# Shaping a nanobody against a Paenibacillus transporter

The starting design is a nanobody that sits against strands and a connecting loop of a Paenibacillus transporter, using all three CDRs and part of its framework.

Target sequence: MSYMYPTPHFGPPPGHPSPPHGHHLPPVFPPPHFEPPIPAHFVNPRAISHCLFRNTFVWLNNGNRFWFFPTSVGFATVSGFWWTGRFWLVFVLPLREIRSFTCF

Starting nanobody: QVQLVESGGGLVQAGGSLRLSCVVSGSVSSLSVTGWYRQAPGKQRELVAAINFQGYTYYVDSVKGRFTISKDNAKKTVYLQMNSLKPEDTADYFCNLLQFDGGRREVWGQGTQVTVSS

The two are predicted to dock like this:
């Protein structure tokens, strides 16, 4: 499944309070090697606040899925570190894009 | 479908500066990371800096304060500004694109040589 990227927008989303770079360090270790099953029941995206500082597997509405390490939850976003497969990188994830998640 | 073309390498004296460019052609997913990697003779390829589609950056400790990764949306180009260059920065520099679109996909450029002499 490919996504159209009609106009690249490089930069932090508007309203982002501050980059997590200066206030939180990424996890020292990579995430677990496994991919968990998607929860069968609806998961309220705001409940990701219970996963702060835990390895959290995220499924997005667009079909993307990845390990994430949430560090703060804002009004409409969750900030944290995204596992690229090689390193953790700062990522601000809109809550409305989250289909589901499970943390460990 | 995506191609990466690096340019800007060359020979420079220690303390000097170079700006590397990586032109990205093709469609890039909204969940993406562009990075610069380097490989010195006899060493493993290592990450130098990365920038995601939101503009958040990452630098390895050895280049913090000296190198700056940035991008230009209009030119579909990612830059690595390298200041205060040292002989240990001598390496082949490679542009890399990671995309997450139903799965993880990776594309490499061909590389550009940077040589820093005393």
């Amino acid at each position: 499944m490919s996504y159209m990227y009609p106009t690249p927008h490089f930069g932090p989303p508007p309203g982002h309070p501050s980059p997590p770079h200066g206030h939180h360090l990424p996890p020292v270790f990579p995430p677990p090697h496994f991919e968990p099953p998607i929860p069968a029941h609806f998961v309220n995206p705001r409940a990701i606040s219970h996963c702060l500082f835990r390895n959290t597997f995220v499924w997005l509405n667009n079909g993307n899925r990845f390990w994430f390490f949430p560090t703060s939850v804002g009004f409409a976003t969750v900030s944290g570190f995204w596992w690229t497969g090689r390193f953790w990188l700062v990522f601000v994830l809109p809550l409305r894009e989250i289909r589901s998640f499970t943390c460990f | 479908q995506v191609q990466l073309v690096e340019s800007g390498g060359g020979l420079v004296q220690a303390g000097g500066s170079l700006r590397l460019s990586c032109v990205v052609s093709g469609s890039v997913s909204s969940l993406s990371v562009t990075g610069w990697y380097r490989q010195a003779p006899g060493k493993q390829r290592e990450l130098v800096a990365a920038i995601n589609f939101q503009g958040y950056t990452y630098y390895v400790d050895s280049v913090k304060g000296r190198f700056t990764i940035s991008k230009d949306n209009a030119k579909k180009t990612v830059y690595l500004q390298m200041n205060s260059l040292k002989p240990e920065d001598t390496a082949d520099y490679f542009c890399n694109l990671l995309q997450f679109d139903g799965g993880r996909r990776e594309v490499w450029g061909q590389g550009t040589q940077v040589t820093v002499s005393s």

Numbering runs sequentially along each chain and follows no antibody scheme. CDR1 rests on a largely hydrophobic patch around target W82, L89 and F91, while CDR2 hydrogen-bonds to the backbone of target V90 and V92. CDR3 reaches target N64, W82, T84 and R86, and the framework meets target R86 and F87.

All structures and outcomes here are computer predictions, based on how a model rates the interface, and none is measured. Each mutant is built from and compared with the template, the best design so far. Swaps are always in the nanobody.

## Across the three CDRs

What does V33→P + F100→P do in CDR1 and CDR3? Predicted binding is far weaker. V33 normally lies against target W82 and L89, and F100 covers target W82 and T84 while its backbone bonds to target N64. The mutant cannot be placed reliably. Proline may distort either loop, but the two effects cannot be separated.

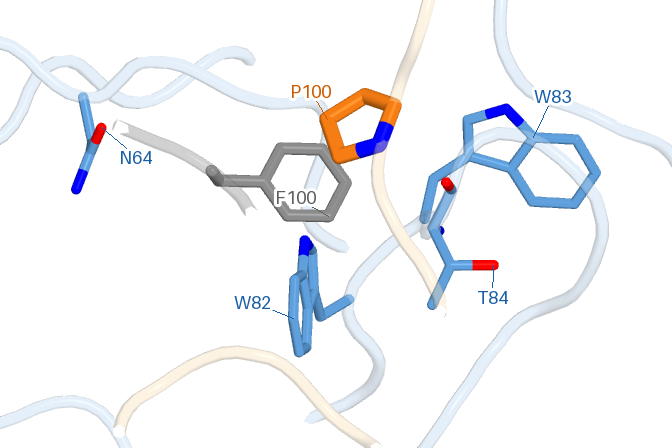
F100→P overlaid on the template's pose, with the old side chain gray, the new one orange and target N64, W82 and T84 blue. In every panel, a dashed line is a polar contact in that particular model; some don't hold up in repeat predictions, and the text doesn't count them.

How does L31→I + Y56→D fare? It ranks far lower, with no dependable pose. In the template, L31 nestles among target N64, F66, W82 and F91, and CDR2's Y56 meets target V90, V92 and a proline-rich stretch. Altered branching or a charge on this greasy surface could be responsible.

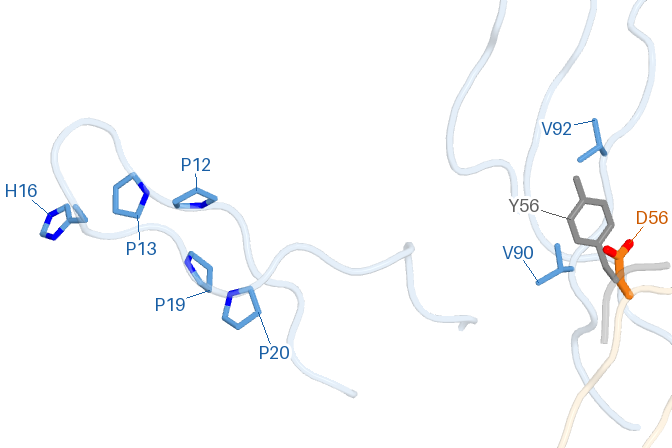
Y56→D beside target P19, P20, V90 and V92.

Does reversing a CDR3 charge with D101→R matter? Predicted binding is essentially unchanged. Either residue only grazes target N64, which suggests that this side chain contributes little. The starting design remains the template.

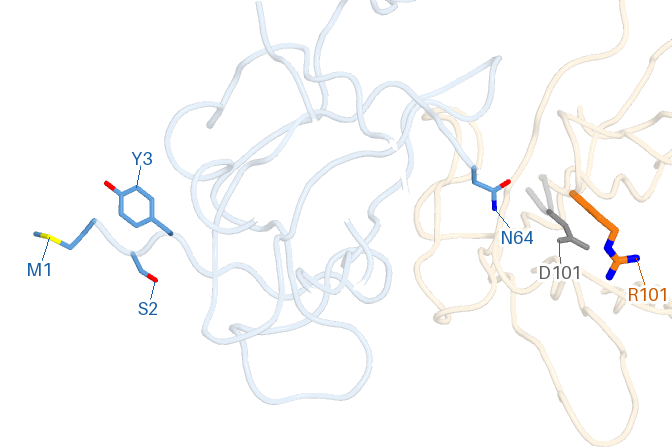
D101→R near target M1, Y3 and N64.

What follows from S32→Y + Y56→F? Predicted binding is stronger, and this mutant becomes the template. Where S32 only brushed target W82, Y32 lies against target F10. F56 keeps target V90 and V92 but leaves the proline-rich stretch. This pair alone cannot show which swap helps.

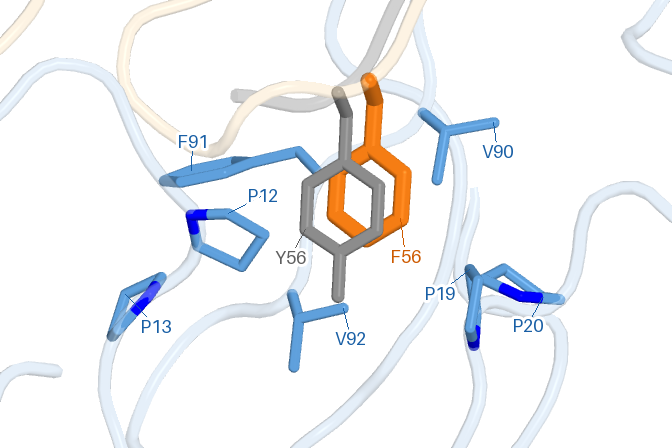
Y56→F beside target P19, V90 and V92.

## Around the target's aromatic patch

What happens when L31→A shortens a CDR1 side chain? The modelled interface deteriorates. Alanine gives up target F66, W82 and F91 and scarcely reaches target N64. The pose shifts, and framework K71 and N73 lose target F10. Leucine's bulk probably fills the space between the aromatic rings.

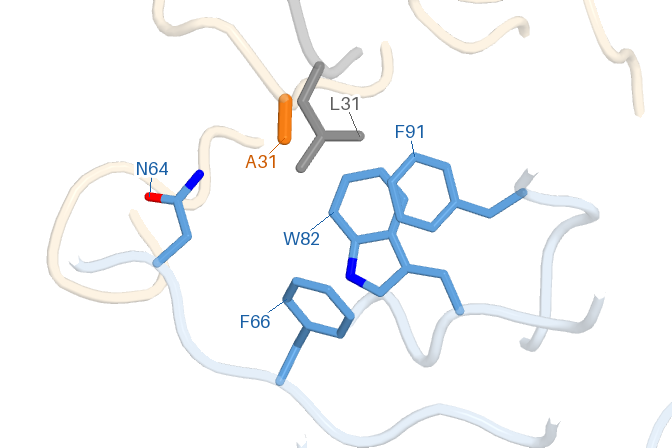
L31→A among target N64, F66, W82 and F91.

How does CDR2 respond to N52→P? The swap is predicted to destabilize the complex greatly. N52 rests on target L89 and bonds to the backbone of target V90. Proline loses the bond and most of the packing, and in the shifted pose F56 leaves target V92. The rigid ring may bend the loop out of register.

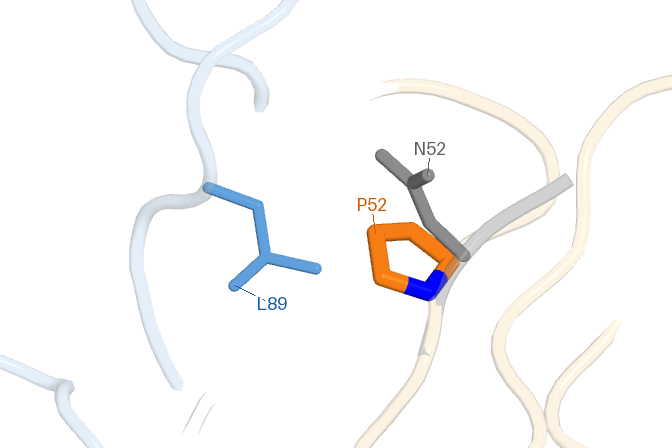
N52→P by target L89, with the template overlaid on the new pose.

Where does F53→S + D101→N rank? About level with the template, which stays. S53 loses the contact with target F91, and position 101 still just skims target N64. As the pose moves, V33 picks up target T84, possibly offsetting the lost ring.

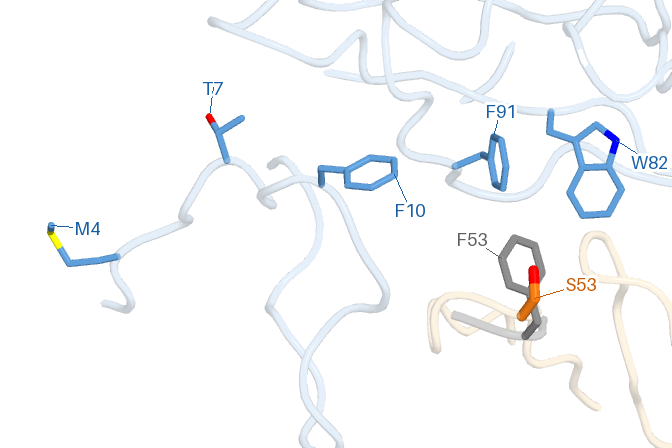
F53→S near target F10, W82 and F91.

And S30→D + F100→N? Predicted binding is sharply reduced. Position 30 loses its faint touch on target Y5 and P6. N100 keeps target W82 but loses target T84 and the backbone bond to target N64, and the pose shifts. Removing the ring is a plausible cause, though the new charge may contribute.

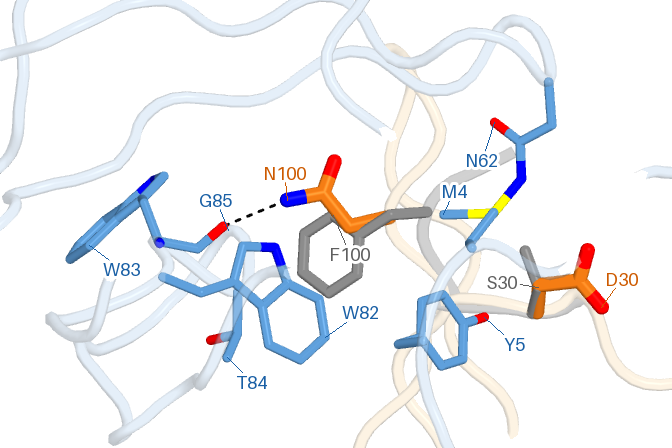
S30→D + F100→N near target Y5, W82 and T84, with the template overlaid on the new pose.

## The target's loop and adjoining strand

What does N52→S bring? The modelled interface improves, and the swap joins the template. Serine stays against target L89 without the bond to target V90, while the pose adjusts and D101's backbone bonds to target N64. A smaller residue may let the nanobody settle better. The lost bond alone is therefore unlikely to explain proline's result here.

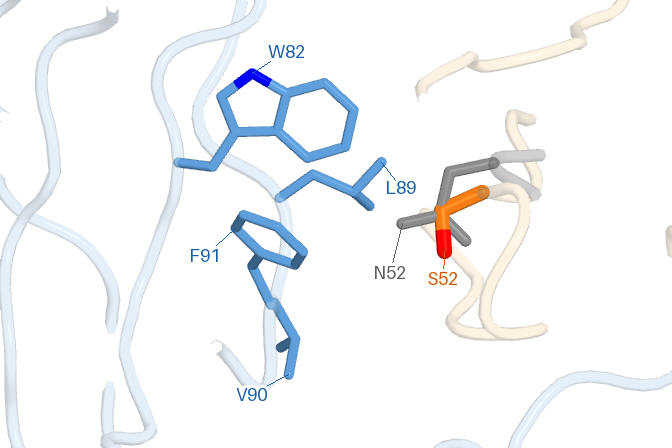
N52→S beside target W82, L89 and V90.

What is the effect of N96→P at the base of CDR3? The mutant ranks far lower. N96 hardly meets target R86, and proline has no lasting contact. Elsewhere, Y37, D101 and R104 lose their hydrogen bonds to target R86, N64 and T84, respectively. Position 96 probably supports the shape that presents these residues.

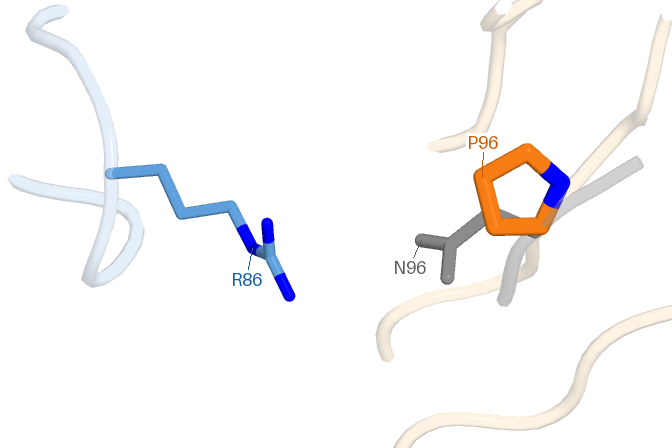
N96→P near target R86.

How about T57→P in CDR2? Predicted binding holds steady, and the template keeps threonine. The pose shifts, but both residues merely graze target L89. The backbone here apparently accommodates proline.

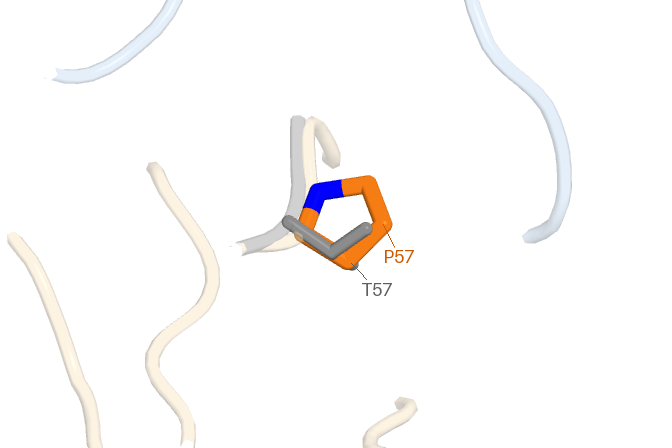
T57→P, with the template overlaid on the new pose and no target residue close enough to draw.

What comes of Q54→I? Predicted binding is much weaker, and the model finds no convincing placement. Q54 lies on target F91 and bonds to the backbone of target V92. Isoleucine's branched, nonpolar side chain cannot hydrogen-bond, which may remove an anchor on this strand.

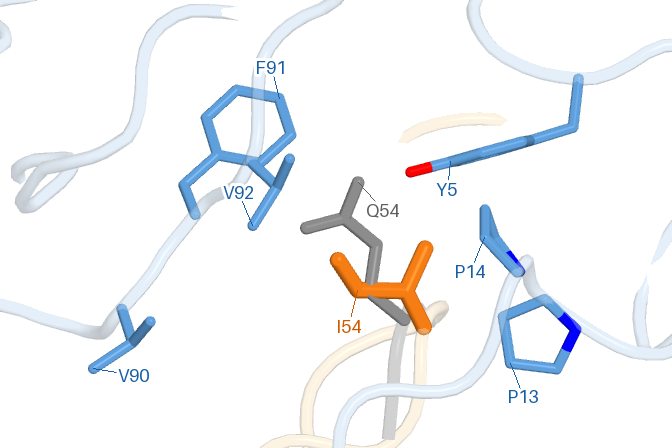
Q54→I overlaid on the template's pose, near target V90, F91 and V92.

Does restoring a hydroxyl with F56→Y change anything? The ranking is about the same, so F56 stays. Tyrosine adds target P19 in a shifted pose, but both rings cover target V90 and V92, apparently the more important partners.

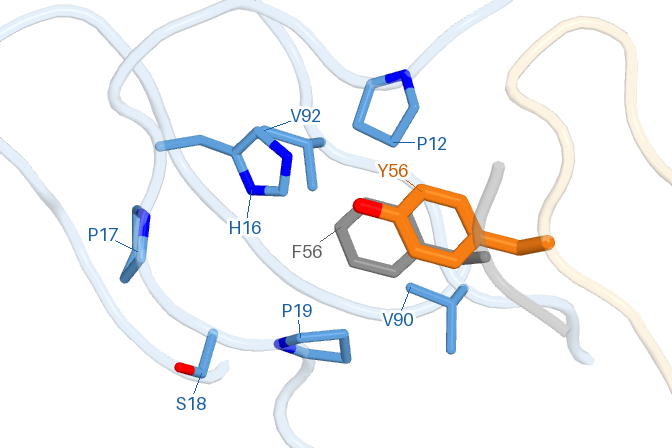
F56→Y beside target P19, V90 and V92.

## The rim at CDR1 and CDR2

What does S30→L do? Predicted binding stays much the same, and the swap is not kept. A glancing contact moves from target H9 to target N62. CDR3 also loses its backbone bonds to target N64, so the contacts do not readily explain the even result.

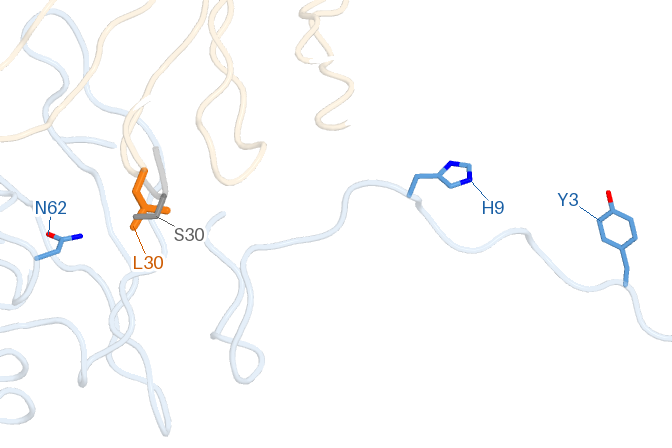
S30→L near target Y3, H9 and N62.

How does the reversal Y32→S fare? It ranks lower. In this template, either residue only brushes target W82, but with serine the pose shifts and F53 loses target W82 and F91. Tyrosine may thus act indirectly, by positioning CDR2. Given the neutral F56→Y, this points to S32→Y as the useful half of the earlier pair.

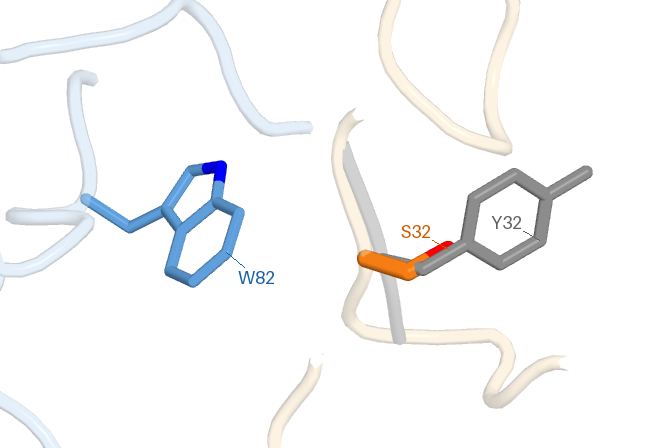
Y32→S near target W82, with the template overlaid on the new pose.

What happens with the more polar ring of F56→H? Predicted binding is roughly unchanged, and the template stands. Histidine keeps target V90 but lets go of target V92 as the pose moves. Several kinds of ring seem to suit this position.

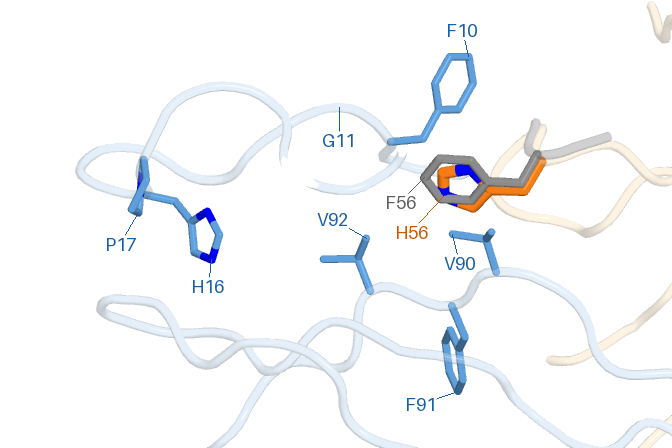
F56→H beside target V90, F91 and V92.

## Where CDR1 and CDR3 meet the target

Where does L31→A + F100→L land? Far below the template in predicted binding. A31 retains target W82 but loses target N64 and F91, while L100 keeps the same partners as phenylalanine. L31→A was already costly alone on an earlier template. Leucine at 100 may add to that, but no mutant isolates it.

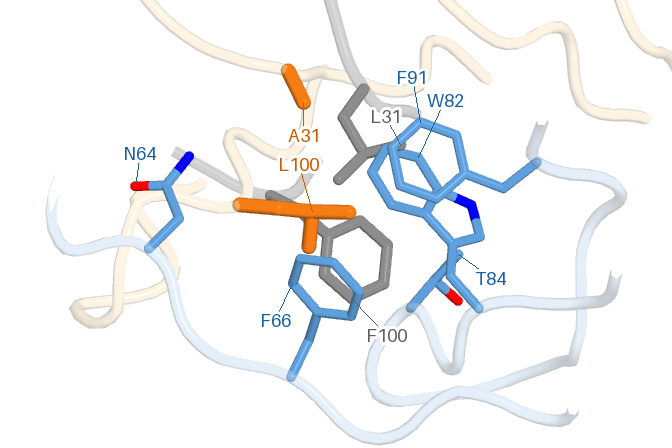
L31→A + F100→L among target N64, W82, T84 and F91.

What does F100→W do? It is predicted to stabilize the complex and enters the template. Tryptophan preserves the packing on target W82 and T84 and the backbone bond to target N64, and now also lies against that asparagine. Its broader ring probably covers the patch more fully.

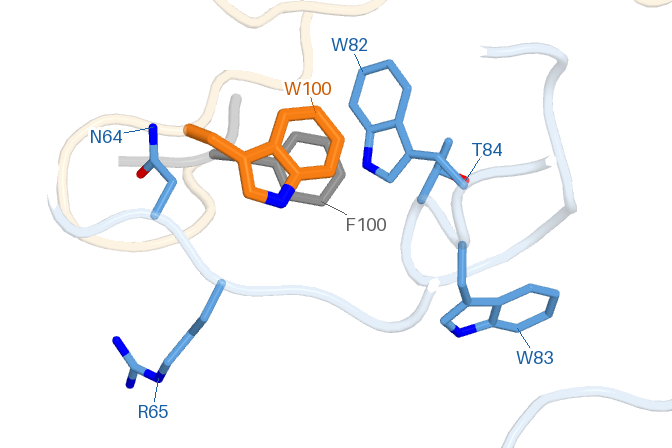
F100→W beside target N64, W82 and T84.

Does T34→I + G102→A make a difference? The modelled interface is about as good as before, and neither swap is carried forward. Position 34 has no consistent target contact either way. Position 102 bonds to target N64 through its backbone, which alanine also does.

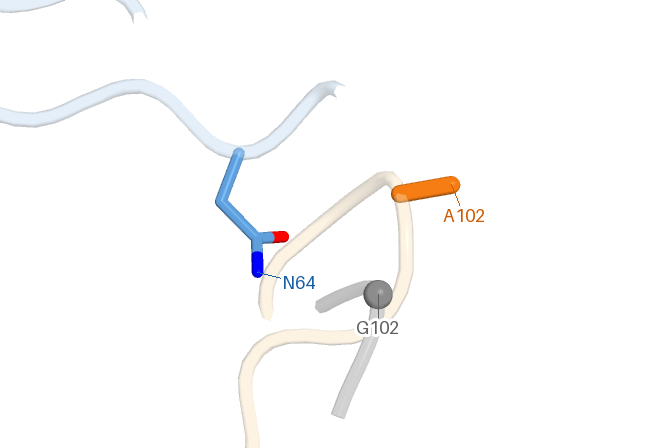
G102→A beside target N64.

## The whole interface

The best design carries S32→Y + N52→S + Y56→F + F100→W. It ranks far higher than the start, and its interface is predicted with confidence.

Final nanobody: QVQLVESGGGLVQAGGSLRLSCVVSGSVSSLYVTGWYRQAPGKQRELVAAISFQGFTYYVDSVKGRFTISKDNAKKTVYLQMNSLKPEDTADYFCNLLQWDGGRREVWGQGTQVTVSS

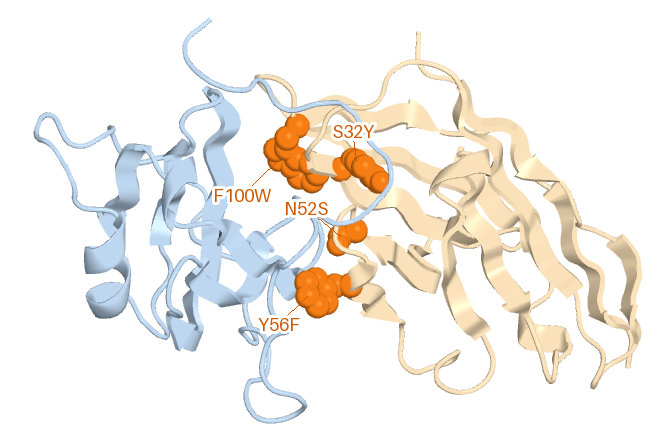
The final complex, with the target pale blue, the nanobody pale orange and side chains that differ from the start as orange spheres.

The predictions favor generous hydrophobic cover around target W82, L89 and F91, with leucine at nanobody position 31, tryptophan at 100 and V33 alongside. Tyrosine at 32 appears to support this arrangement. Along the target strand from L89 to V92, they favor a small serine at 52, a hydrogen-bonding glutamine at 54 and a ring at 56, where phenylalanine, tyrosine and histidine perform alike.

At the target's loop, nanobody Y37 hydrogen-bonds and E106 forms a salt bridge to target R86, while nanobody L47, A50 and Y58 surround target F87. No swap tests these positions directly.

The predictions argue against proline at 52 or 96, isoleucine at 54, and shrinking 31 to alanine or 32 to serine. Proline at 33, aspartate at 56 and nonaromatic residues at 100 also look risky, though that evidence comes only from paired swaps.